# Nanobody mutants against a Lactobacillaceae thioesterase domain-containing protein

Target, the thioesterase domain-containing protein: MNLLEELNIKIEHSTSQKTIISLKVSDVIKQPYGFVHGGINAVLAETAASIAANCVAPDGQIAIGASVNTNHLTPVSYGVLKAIAHPIHIGGSLQVWQVEIFQFPLHKLSSTSVVTTVFHAAPK

Starting nanobody binder, numbered sequentially along its chain: QLQLVESGGGLVQAGGSLRLSCTASGSTIGMGWFRQGPGKEREFVAYIGFSLGSKYYADSVKGRFTISRDNAKNTLYLQMNSLKSEDTAVYYCAALEARAGTELVWGKGTRVTVSS

Predicted starting complex, target first:
């Protein structure tokens, strides 16, 4: 089992130009004061960027995260988080992604991230 | 194309009750109730979570409004009790589509007028 399965992260759309994932807020991802843990924004951002990057990974390679820079803008305690990834740069070995995460129903920007991915040989 | 149809609005005396319904024509990943009063911006009213059914309300309606959902009918409800003149608004259902960008799908709205 993997993190996407454990958190029930859904892949809604996946291309290198636009990748959309969603997560329905549940208690397991909340910090002790009842807000979604800020680290979940980083998990969603890296996940969305990695999915997008894997759309352009060469045969025999996968994309993995190299860095995530996340700004947590608006705290979230319920609803749906929708992460949308767009490319900033798609290079031969390194890719850079802009990821924005929105909260429904309040339609607020929860976070914005820049994620760098790199290609790595796929596991056998 | 996803469509949302609200019903149940009308004219009611202060202290009265109304029940709103919203039926979605297809699947969504979130639905909620909103309203827009005269000369005001559209505001959040109520949301119900899909898995646990946890209910969330704007402070101005807590204790008076109850949200519920019938998953089999793909229908969202809003029971409005102890209505006040400040509740006068067009009430909208909105949904979050999976594949669209950030934009919500909105119903046409149903008008609620509370007379004092």
């Amino acid at each position: 089992m993997n993190l996407l399965e454990e958190l029930n992260i859904k892949i809604e759309h996946s291309t290198s130009q636009k990748t959309i994932i969603s997560l329905k807020v549940s208690d397991v991802i909340k910090q002790p004061y009842g807000f979604v843990h800020g680290g979940i924004n980083a998990v969603l951002a890296e996940t969305a960027a990695s999915i997008a990057a894997n759309c352009v990974a060469p045969d025999g390679q996968i994309a993995i995260g190299a860095s995530v820079n996340t700004n947590h803008l608006t705290p979230v305690s319920y609803g749906v988080l929708k992460a949308i990834a767009h490319p900033i740069h798609i290079g031969g070995s390194l890719q850079v992604w802009q990821v924005e995460i929105f909260q429904f129903p309040l339609h607020k920007l929860s976070s914005t991230s820049v994620v760098t991915t790199v290609f790595h040989a796929a596991p056998k | 194309q996803l469509q949302l149809v609200e019903s149940g609005g009308g004219l009611v005396q202060a202290g009265g009750s109304l029940r709103l319904s919203c039926t979605a024509s297809g699947s969504t990943i979130g639905m909620g109730w909103f309203r827009q009063g005269p000369g005001k911006e559209r505001e959040f009213v109520a949301y119900i979570g899909f898995s646990l059914g946890s209910k969330y309300y704007a402070d101005s309606v807590k204790g008076r409004f109850t949200i519920s959902r019938d998953n089999a009918k793909n229908t969202l409800y809003l029971q409005m009790n102890s209505l006040k003149s400040e509740d006068t608004a067009v009430y909208y259902c909105a949904a979050l589509e999976a594949r669209a960008g950030t934009e919500l799908v909105w119903g046409k709205g149903t008008r609620v007028t509370v007379s004092s």

Every structure and binding outcome here is a computational prediction, not a measurement.

## Tyr56→Ile

Binder Tyr56 rests against Tyr78 in a target loop. With Tyr56→Ile, predicted binding is far down on the parent (the best design so far, here the starting one). The mutant cannot be placed reliably on the target, perhaps because a short, branched side chain cannot replace the flat ring.

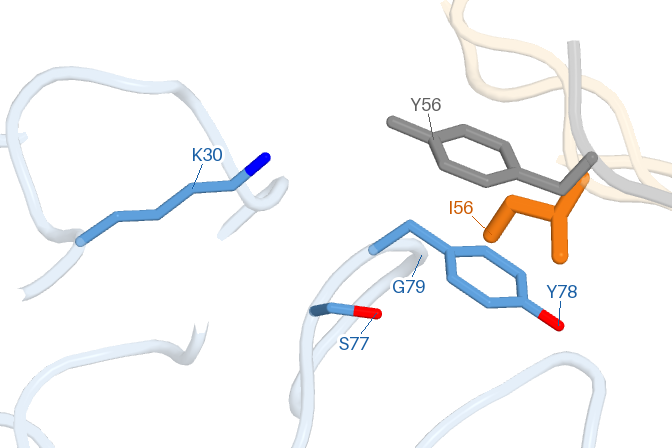
Tyr56→Ile laid onto the parent's pose near target Tyr78 and Gly79, with the old side chain gray, the new one orange and target residues blue. Only one of the repeated predictions is pictured each time, with dashes for its possible hydrogen bonds; some don't hold up in repeat predictions, and the text doesn't count them.

## Gly30→Tyr and Gly101→Glu

Binder Gly30 grazes target Phe104, and the backbone of binder Gly101 hydrogen-bonds to target Lys82. The double mutant is predicted to bind far worse. No dependable binding arrangement emerges. Either new side chain could crowd the interface or restrict the backbone, and their effects cannot be separated.

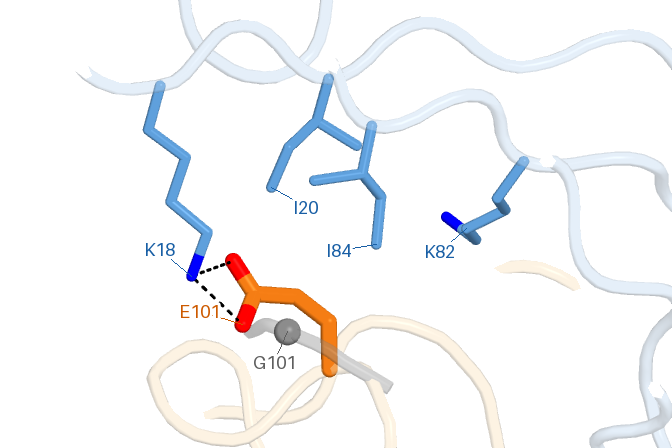
Gly101→Glu with target Lys18, Ile20, Lys82 and Ile84.

## Gly49→Asp

Binder Gly49 has no consistent contact with the target. Gly49→Asp greatly improves modelled engagement, and this mutant becomes the parent.

Asp49 lies against target Val80 and forms a salt bridge with target Lys82, which probably outweighs the like charge of nearby target Glu12. The pose also shifts. Binder Ile29 and Ser51 reach target Glu12, and binder Leu52 meets target Lys10, while binder Phe34 leaves target Pro105 and binder Tyr47 leaves target Tyr78 and Gly79.

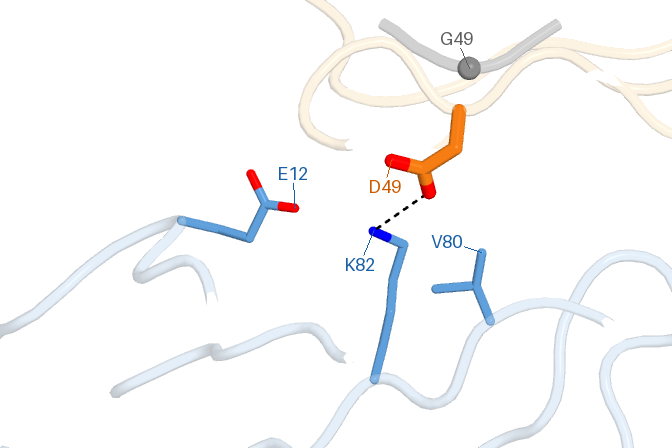
Gly49→Asp with target Glu12, Val80 and Lys82, the old binder laid onto the new pose.

## Asp49→Glu

Binder Asp49 touches target Val80 and pairs with Lys82, close to Glu12. Predicted affinity with Asp49→Glu is far lower, so aspartate stays. Glu49 keeps the same partners, but binder Leu52 loses target Ser22 and binder Ser54 loses target Lys24. The extra methylene may push the neighboring binder loop out of place.

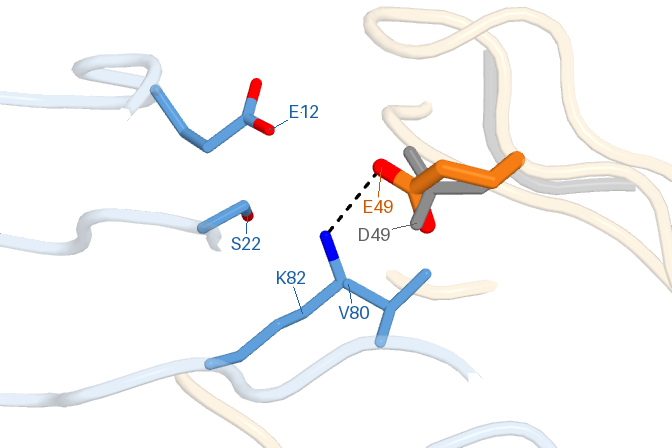
Asp49→Glu with target Glu12, Ser22, Val80 and Lys82.

## Leu52→Lys

Binder Leu52 nestles among the target's strand residues Lys10, Ser22, Leu23, Lys24 and Val80. Against the parent, Leu52→Lys loses heavily on predicted affinity. The mutant has no reliable pose, plausibly because it trades hydrophobic packing for a positive charge between two target lysines.

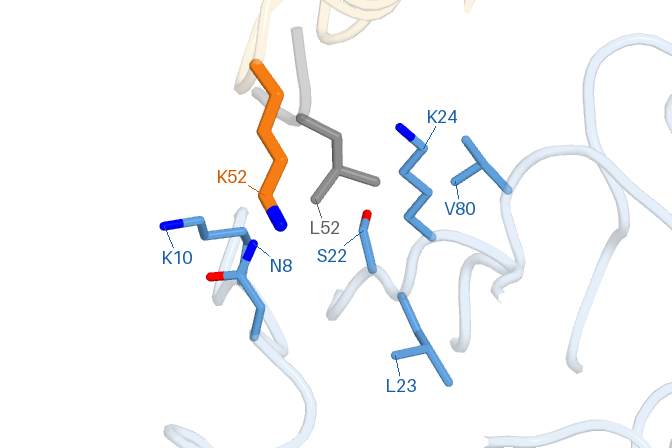
Leu52→Lys laid onto the parent's pose, with target Lys10, Ser22, Leu23, Lys24 and Val80.

## Tyr56→Trp

Binder Tyr56 now contacts target Tyr78, Gly79, Val80 and Pro105, and hydrogen-bonds to the Gly79 backbone. With Tyr56→Trp, computed binding is down. Trp56 reaches target Lys24, as does a new hydrogen bond from binder Ser54, but the ring gives up Pro105 and the bond to Gly79. Aromatic bulk apparently cannot replace tyrosine's shape and hydroxyl.

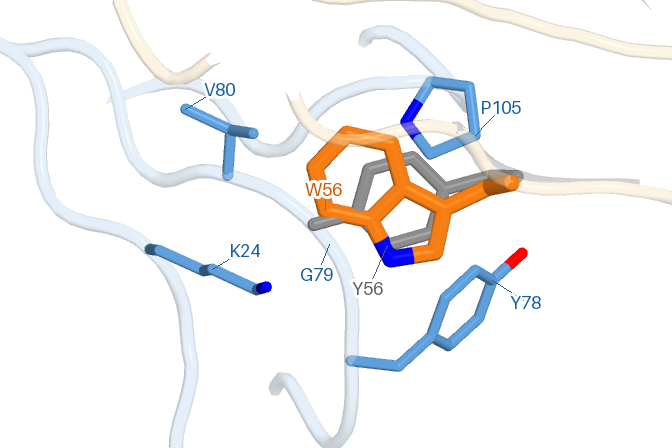
Tyr56→Trp with target Lys24, Tyr78, Gly79, Val80 and Pro105.

## Gly101→Tyr

Binder Gly101 only brushes target Lys18, Ile20 and Ile84. The Gly101→Tyr mutant is expected to bind worse. Tyr101 settles on both isoleucines and its backbone bonds to target His107, but binder Thr102 loses target Ile84 and Phe104, and binder Leu104 also loses that phenylalanine. The ring seems to gain its contacts at its neighbors' expense.

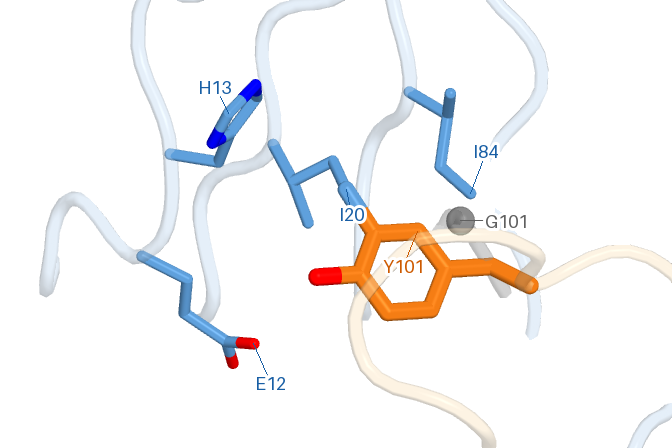
Gly101→Tyr with target Glu12, His13, Ile20 and Ile84.

## Ser54→Glu and Arg99→Gly

Binder Ser54 touches target Lys24, while binder Arg99 rests on target His13 and bonds through its backbone to target Lys18. Together the mutations improve predicted engagement, and both are carried forward.

Glu54 adds a salt bridge to Lys24, and Gly99 only skims His13 and Lys18. The backbones of binder Glu97 and Gly101 now bond to Lys18. The charge pair is a plausible cause, but a more flexible loop may also help, and neither mutation is tested alone.

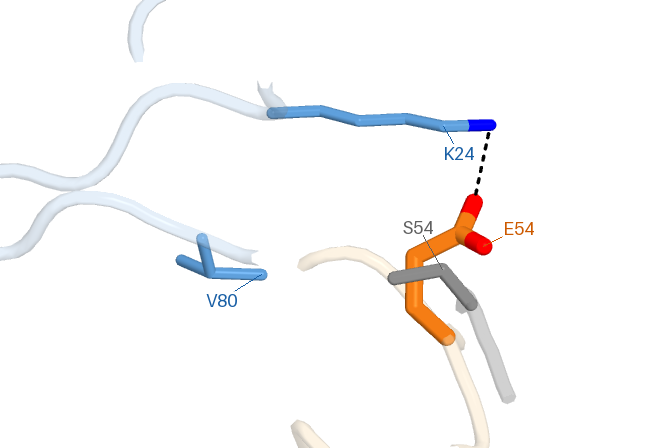
Ser54→Glu with target Lys24 and Val80.

## Ala100→Phe

The backbone of binder Ala100 hydrogen-bonds to target Lys18. Predicted affinity with Ala100→Phe is similar, and the parent is kept. Phe100 loses that bond and makes only glancing contact with target Gln17, Lys18 and His86, suggesting that the ring finds no pocket to fill.

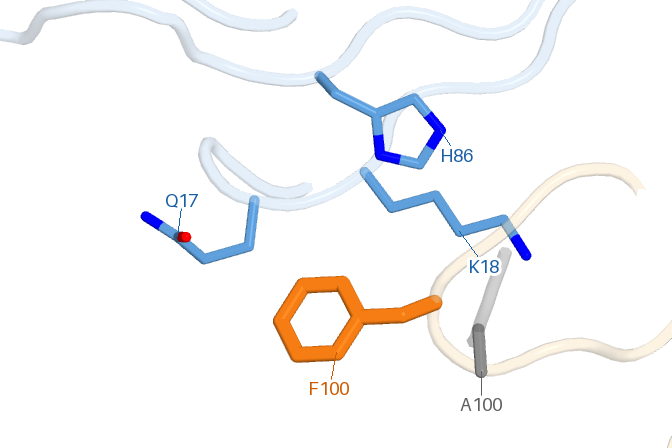
Ala100→Phe with target Gln17, Lys18 and His86.

## Glu97→Asp and Gly99→Ser

Binder Glu97 bonds through its backbone to target Lys18, and binder Gly99 lightly touches target His13 and Lys18. The double mutant roughly ties on predicted affinity and is not retained. Asp97 preserves both the charge and the backbone bond, and Ser99 hardly meets Lys18, which may be why little changes.

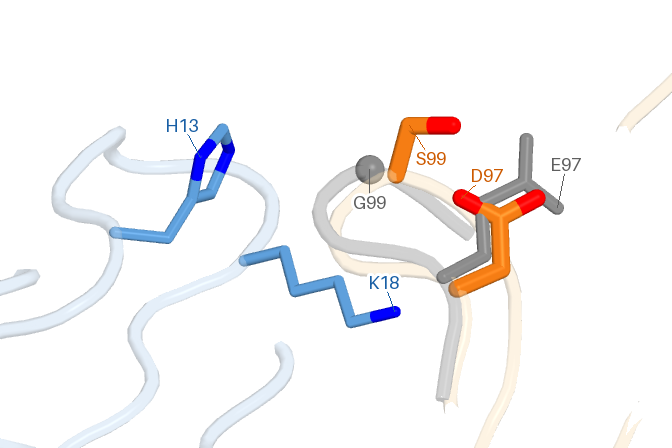
Glu97→Asp and Gly99→Ser with target His13 and Lys18.

## Thr102→Arg

Binder Thr102 sits on target Ile84 and Phe102, with its backbone bonded to target His107. With Thr102→Arg, predicted binding is down. Arg102 gains a salt bridge to target Glu100 but leaves Ile84, and binder Glu97 and Gly101 lose their bonds to target Lys18. A long, charged side chain probably suits this largely hydrophobic patch poorly, even with a partner for its charge.

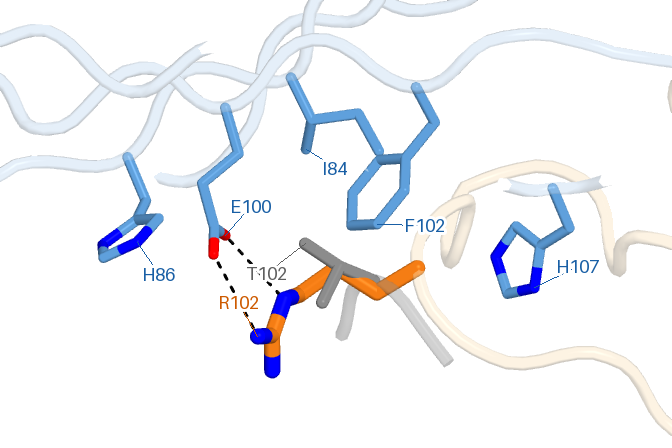
Thr102→Arg with target Ile84, Glu100, Phe102 and His107.

## Tyr47→Met

Binder Tyr47 lies against target Phe104 and Pro105. The Tyr47→Met mutant is predicted to bind far worse. Met47 touches the same residues, though binder Leu104 loses target Phe104. A rigid ring may support this patch better than a flexible chain, but the contacts do not explain so large a drop.

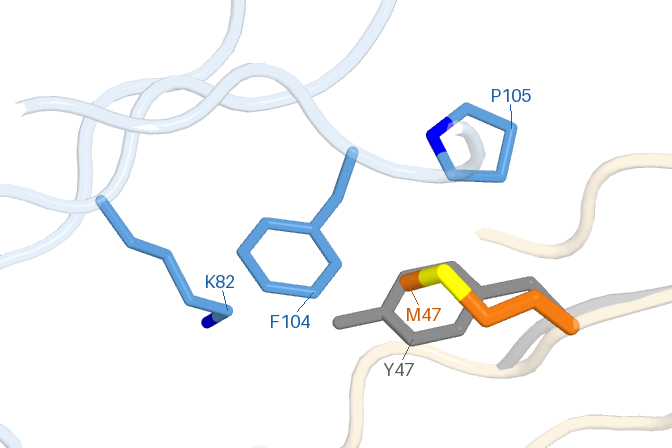
Tyr47→Met with target Lys82, Phe104 and Pro105.

## Ser51→Trp and Gly99→Asp

Binder Ser51 hydrogen-bonds to target Glu12, while binder Gly99 grazes target His13 and Lys18. The pair of mutations reduces modelled engagement. Trp51 touches Glu12 without the hydrogen bond, binder Ile29 loses Glu12, and Asp99 stays peripheral. Replacing a small hydroxyl side chain with a bulky ring may be the cost, though Asp99 could contribute.

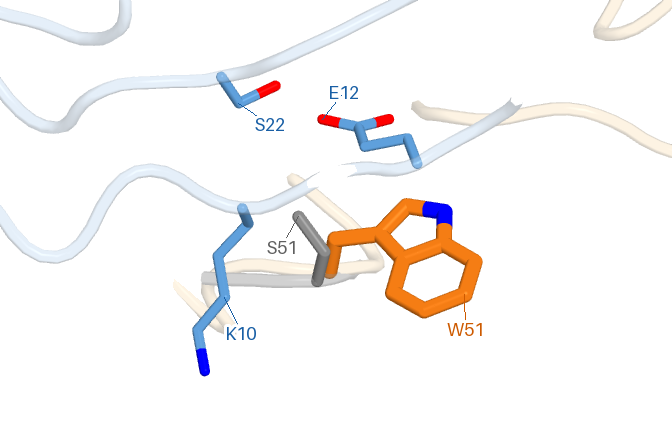
Ser51→Trp with target Lys10, Glu12 and Ser22.

## Ile29→Met

Binder Ile29 contacts target Glu12 and Ile20. Computed affinity with Ile29→Met is about the same, so isoleucine stays. Met29 keeps both contacts. Added packing by binder Leu52 and Leu96 may offset the loss of backbone bonds to target Lys18.

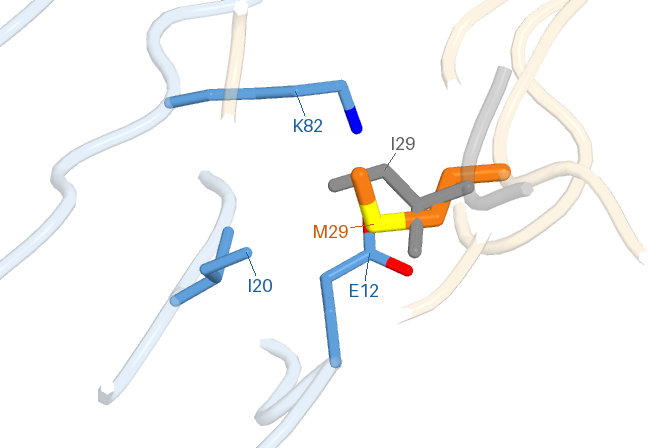
Ile29→Met with target Glu12, Ile20 and Lys82.

## Glu97→Val

Binder Glu97 meets target Lys18 through a backbone hydrogen bond. Against the parent, Glu97→Val loses on predicted affinity. Val97 makes no lasting target contact, and binder Gly101 also loses its bond to Lys18. Ile29→Met sheds those same bonds without penalty, so the cause may instead be the missing negative charge or valine's effect on loop shape.

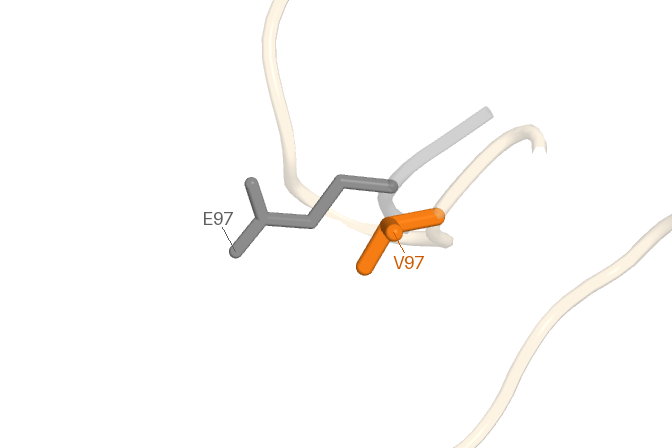
Glu97→Val, with no target residue close enough to be drawn.

## Glu54→Gln and Tyr56→His

Binder Glu54 pairs with target Lys24, and binder Tyr56 covers target Tyr78, Gly79, Val80 and Pro105. With both mutations, predicted binding is sharply down. The mutant finds no convincing pose. Glutamine cannot form the salt bridge, and histidine may be too short to bond to the Gly79 backbone, so either or both could be responsible.

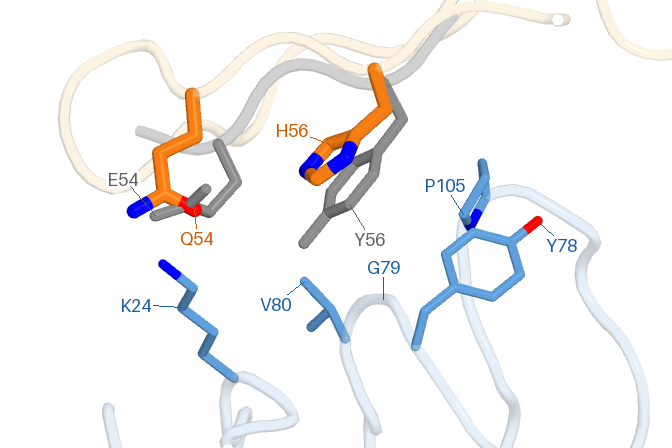
Glu54→Gln and Tyr56→His laid onto the parent's pose, with target Lys24, Tyr78, Gly79, Val80 and Pro105.

## Thr102→Ile

Binder Thr102 touches target Ile84 and Phe102 and bonds through its backbone to target His107. The Thr102→Ile mutant is predicted to bind better and becomes the parent.

Ile102 keeps those contacts and adds target Lys82 and Phe104. Elsewhere, binder Leu52 gains target Ser22 and Leu23, while binder Glu97 and Ala100 lose their bonds to target Lys18. Isoleucine retains threonine's branched shape but replaces the hydroxyl with hydrocarbon, which likely suits this nonpolar surface.

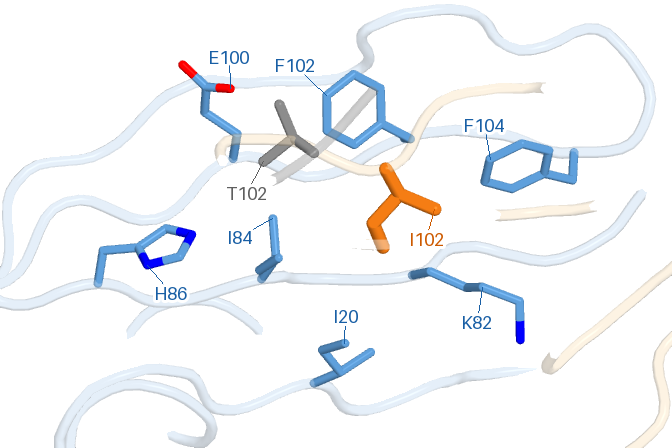
Thr102→Ile with target Lys82, Ile84, Phe102 and Phe104.

## Ile102→Tyr

Binder Ile102 fits against target Lys82, Ile84, Phe102 and Phe104. Ile102→Tyr greatly reduces predicted engagement. Tyr102 loses Lys82 and Phe104, and the backbones of binder Gly99 and Ala100 no longer bond to target His86. The site appears to favor a compact side chain over a large ring.

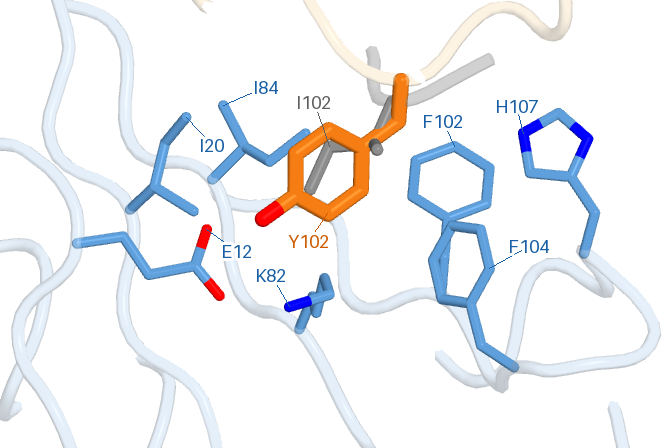
Ile102→Tyr with target Lys82, Ile84, Phe102, Phe104 and His107.

## Tyr56→Asp

Binder Tyr56 still spans target Tyr78, Gly79, Val80 and Pro105 and bonds to the Gly79 backbone. Predicted affinity with Tyr56→Asp is far lower. Asp56 scarcely reaches Tyr78, Gly79 and Pro105, and the hydrogen bond is gone. A short, charged side chain presumably offers neither the reach nor the packing surface of tyrosine.

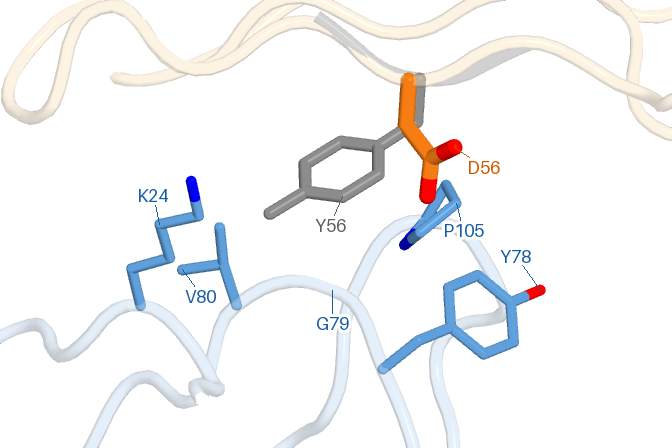
Tyr56→Asp with target Lys24, Tyr78, Gly79, Val80 and Pro105.

## Gly49→Asp, Ser54→Glu, Arg99→Gly and Thr102→Ile together

The best design overall carries these four mutations. Its interface is modelled with confidence, and it is predicted to bind far better than the starting nanobody.

Final sequence: QLQLVESGGGLVQAGGSLRLSCTASGSTIGMGWFRQGPGKEREFVAYIDFSLGEKYYADSVKGRFTISRDNAKNTLYLQMNSLKSEDTAVYYCAALEAGAGIELVWGKGTRVTVSS

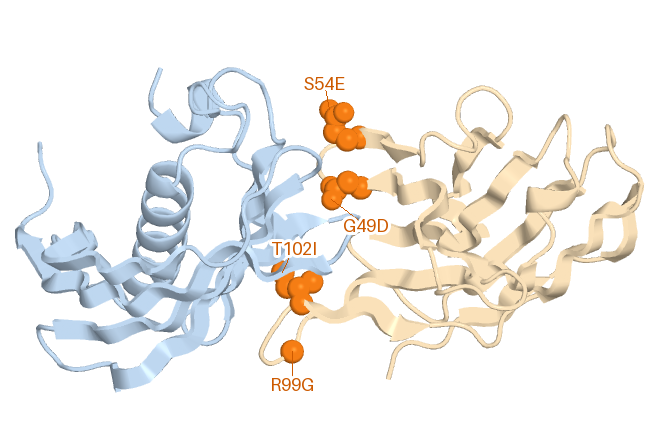
The final complex, with the target pale blue, the binder pale orange and the side chains that differ from the start as orange spheres.

## What this target wants from a binder

The predictions favor acidic side chains facing the lysines on the target's strands. Binder Asp49 pairs with target Lys82, and length matters, since glutamate fares far worse. Binder Glu54 pairs with target Lys24, although its benefit is seen only alongside Arg99→Gly.

They also favor closely fitted packing. Binder Leu52 supplies an uncharged side chain between target Lys10 and Lys24, and binder Ile102 a compact, branched one on target Ile84, Phe102 and Phe104. Tyrosine is preferred at binder position 47, against target Phe104 and Pro105, and at position 56, where it combines packing with a hydrogen bond to target Gly79. Glycine appears to suit binder position 101, an acidic residue position 97 and, less certainly, serine position 51. Binder positions 29, 99 and 100 tolerate some change.

The predictions argue against positive charge at binder positions 52 and 102, large rings at 101 and 102, and replacing either of those tyrosines. An added contact or salt bridge is not enough when the surrounding fit suffers.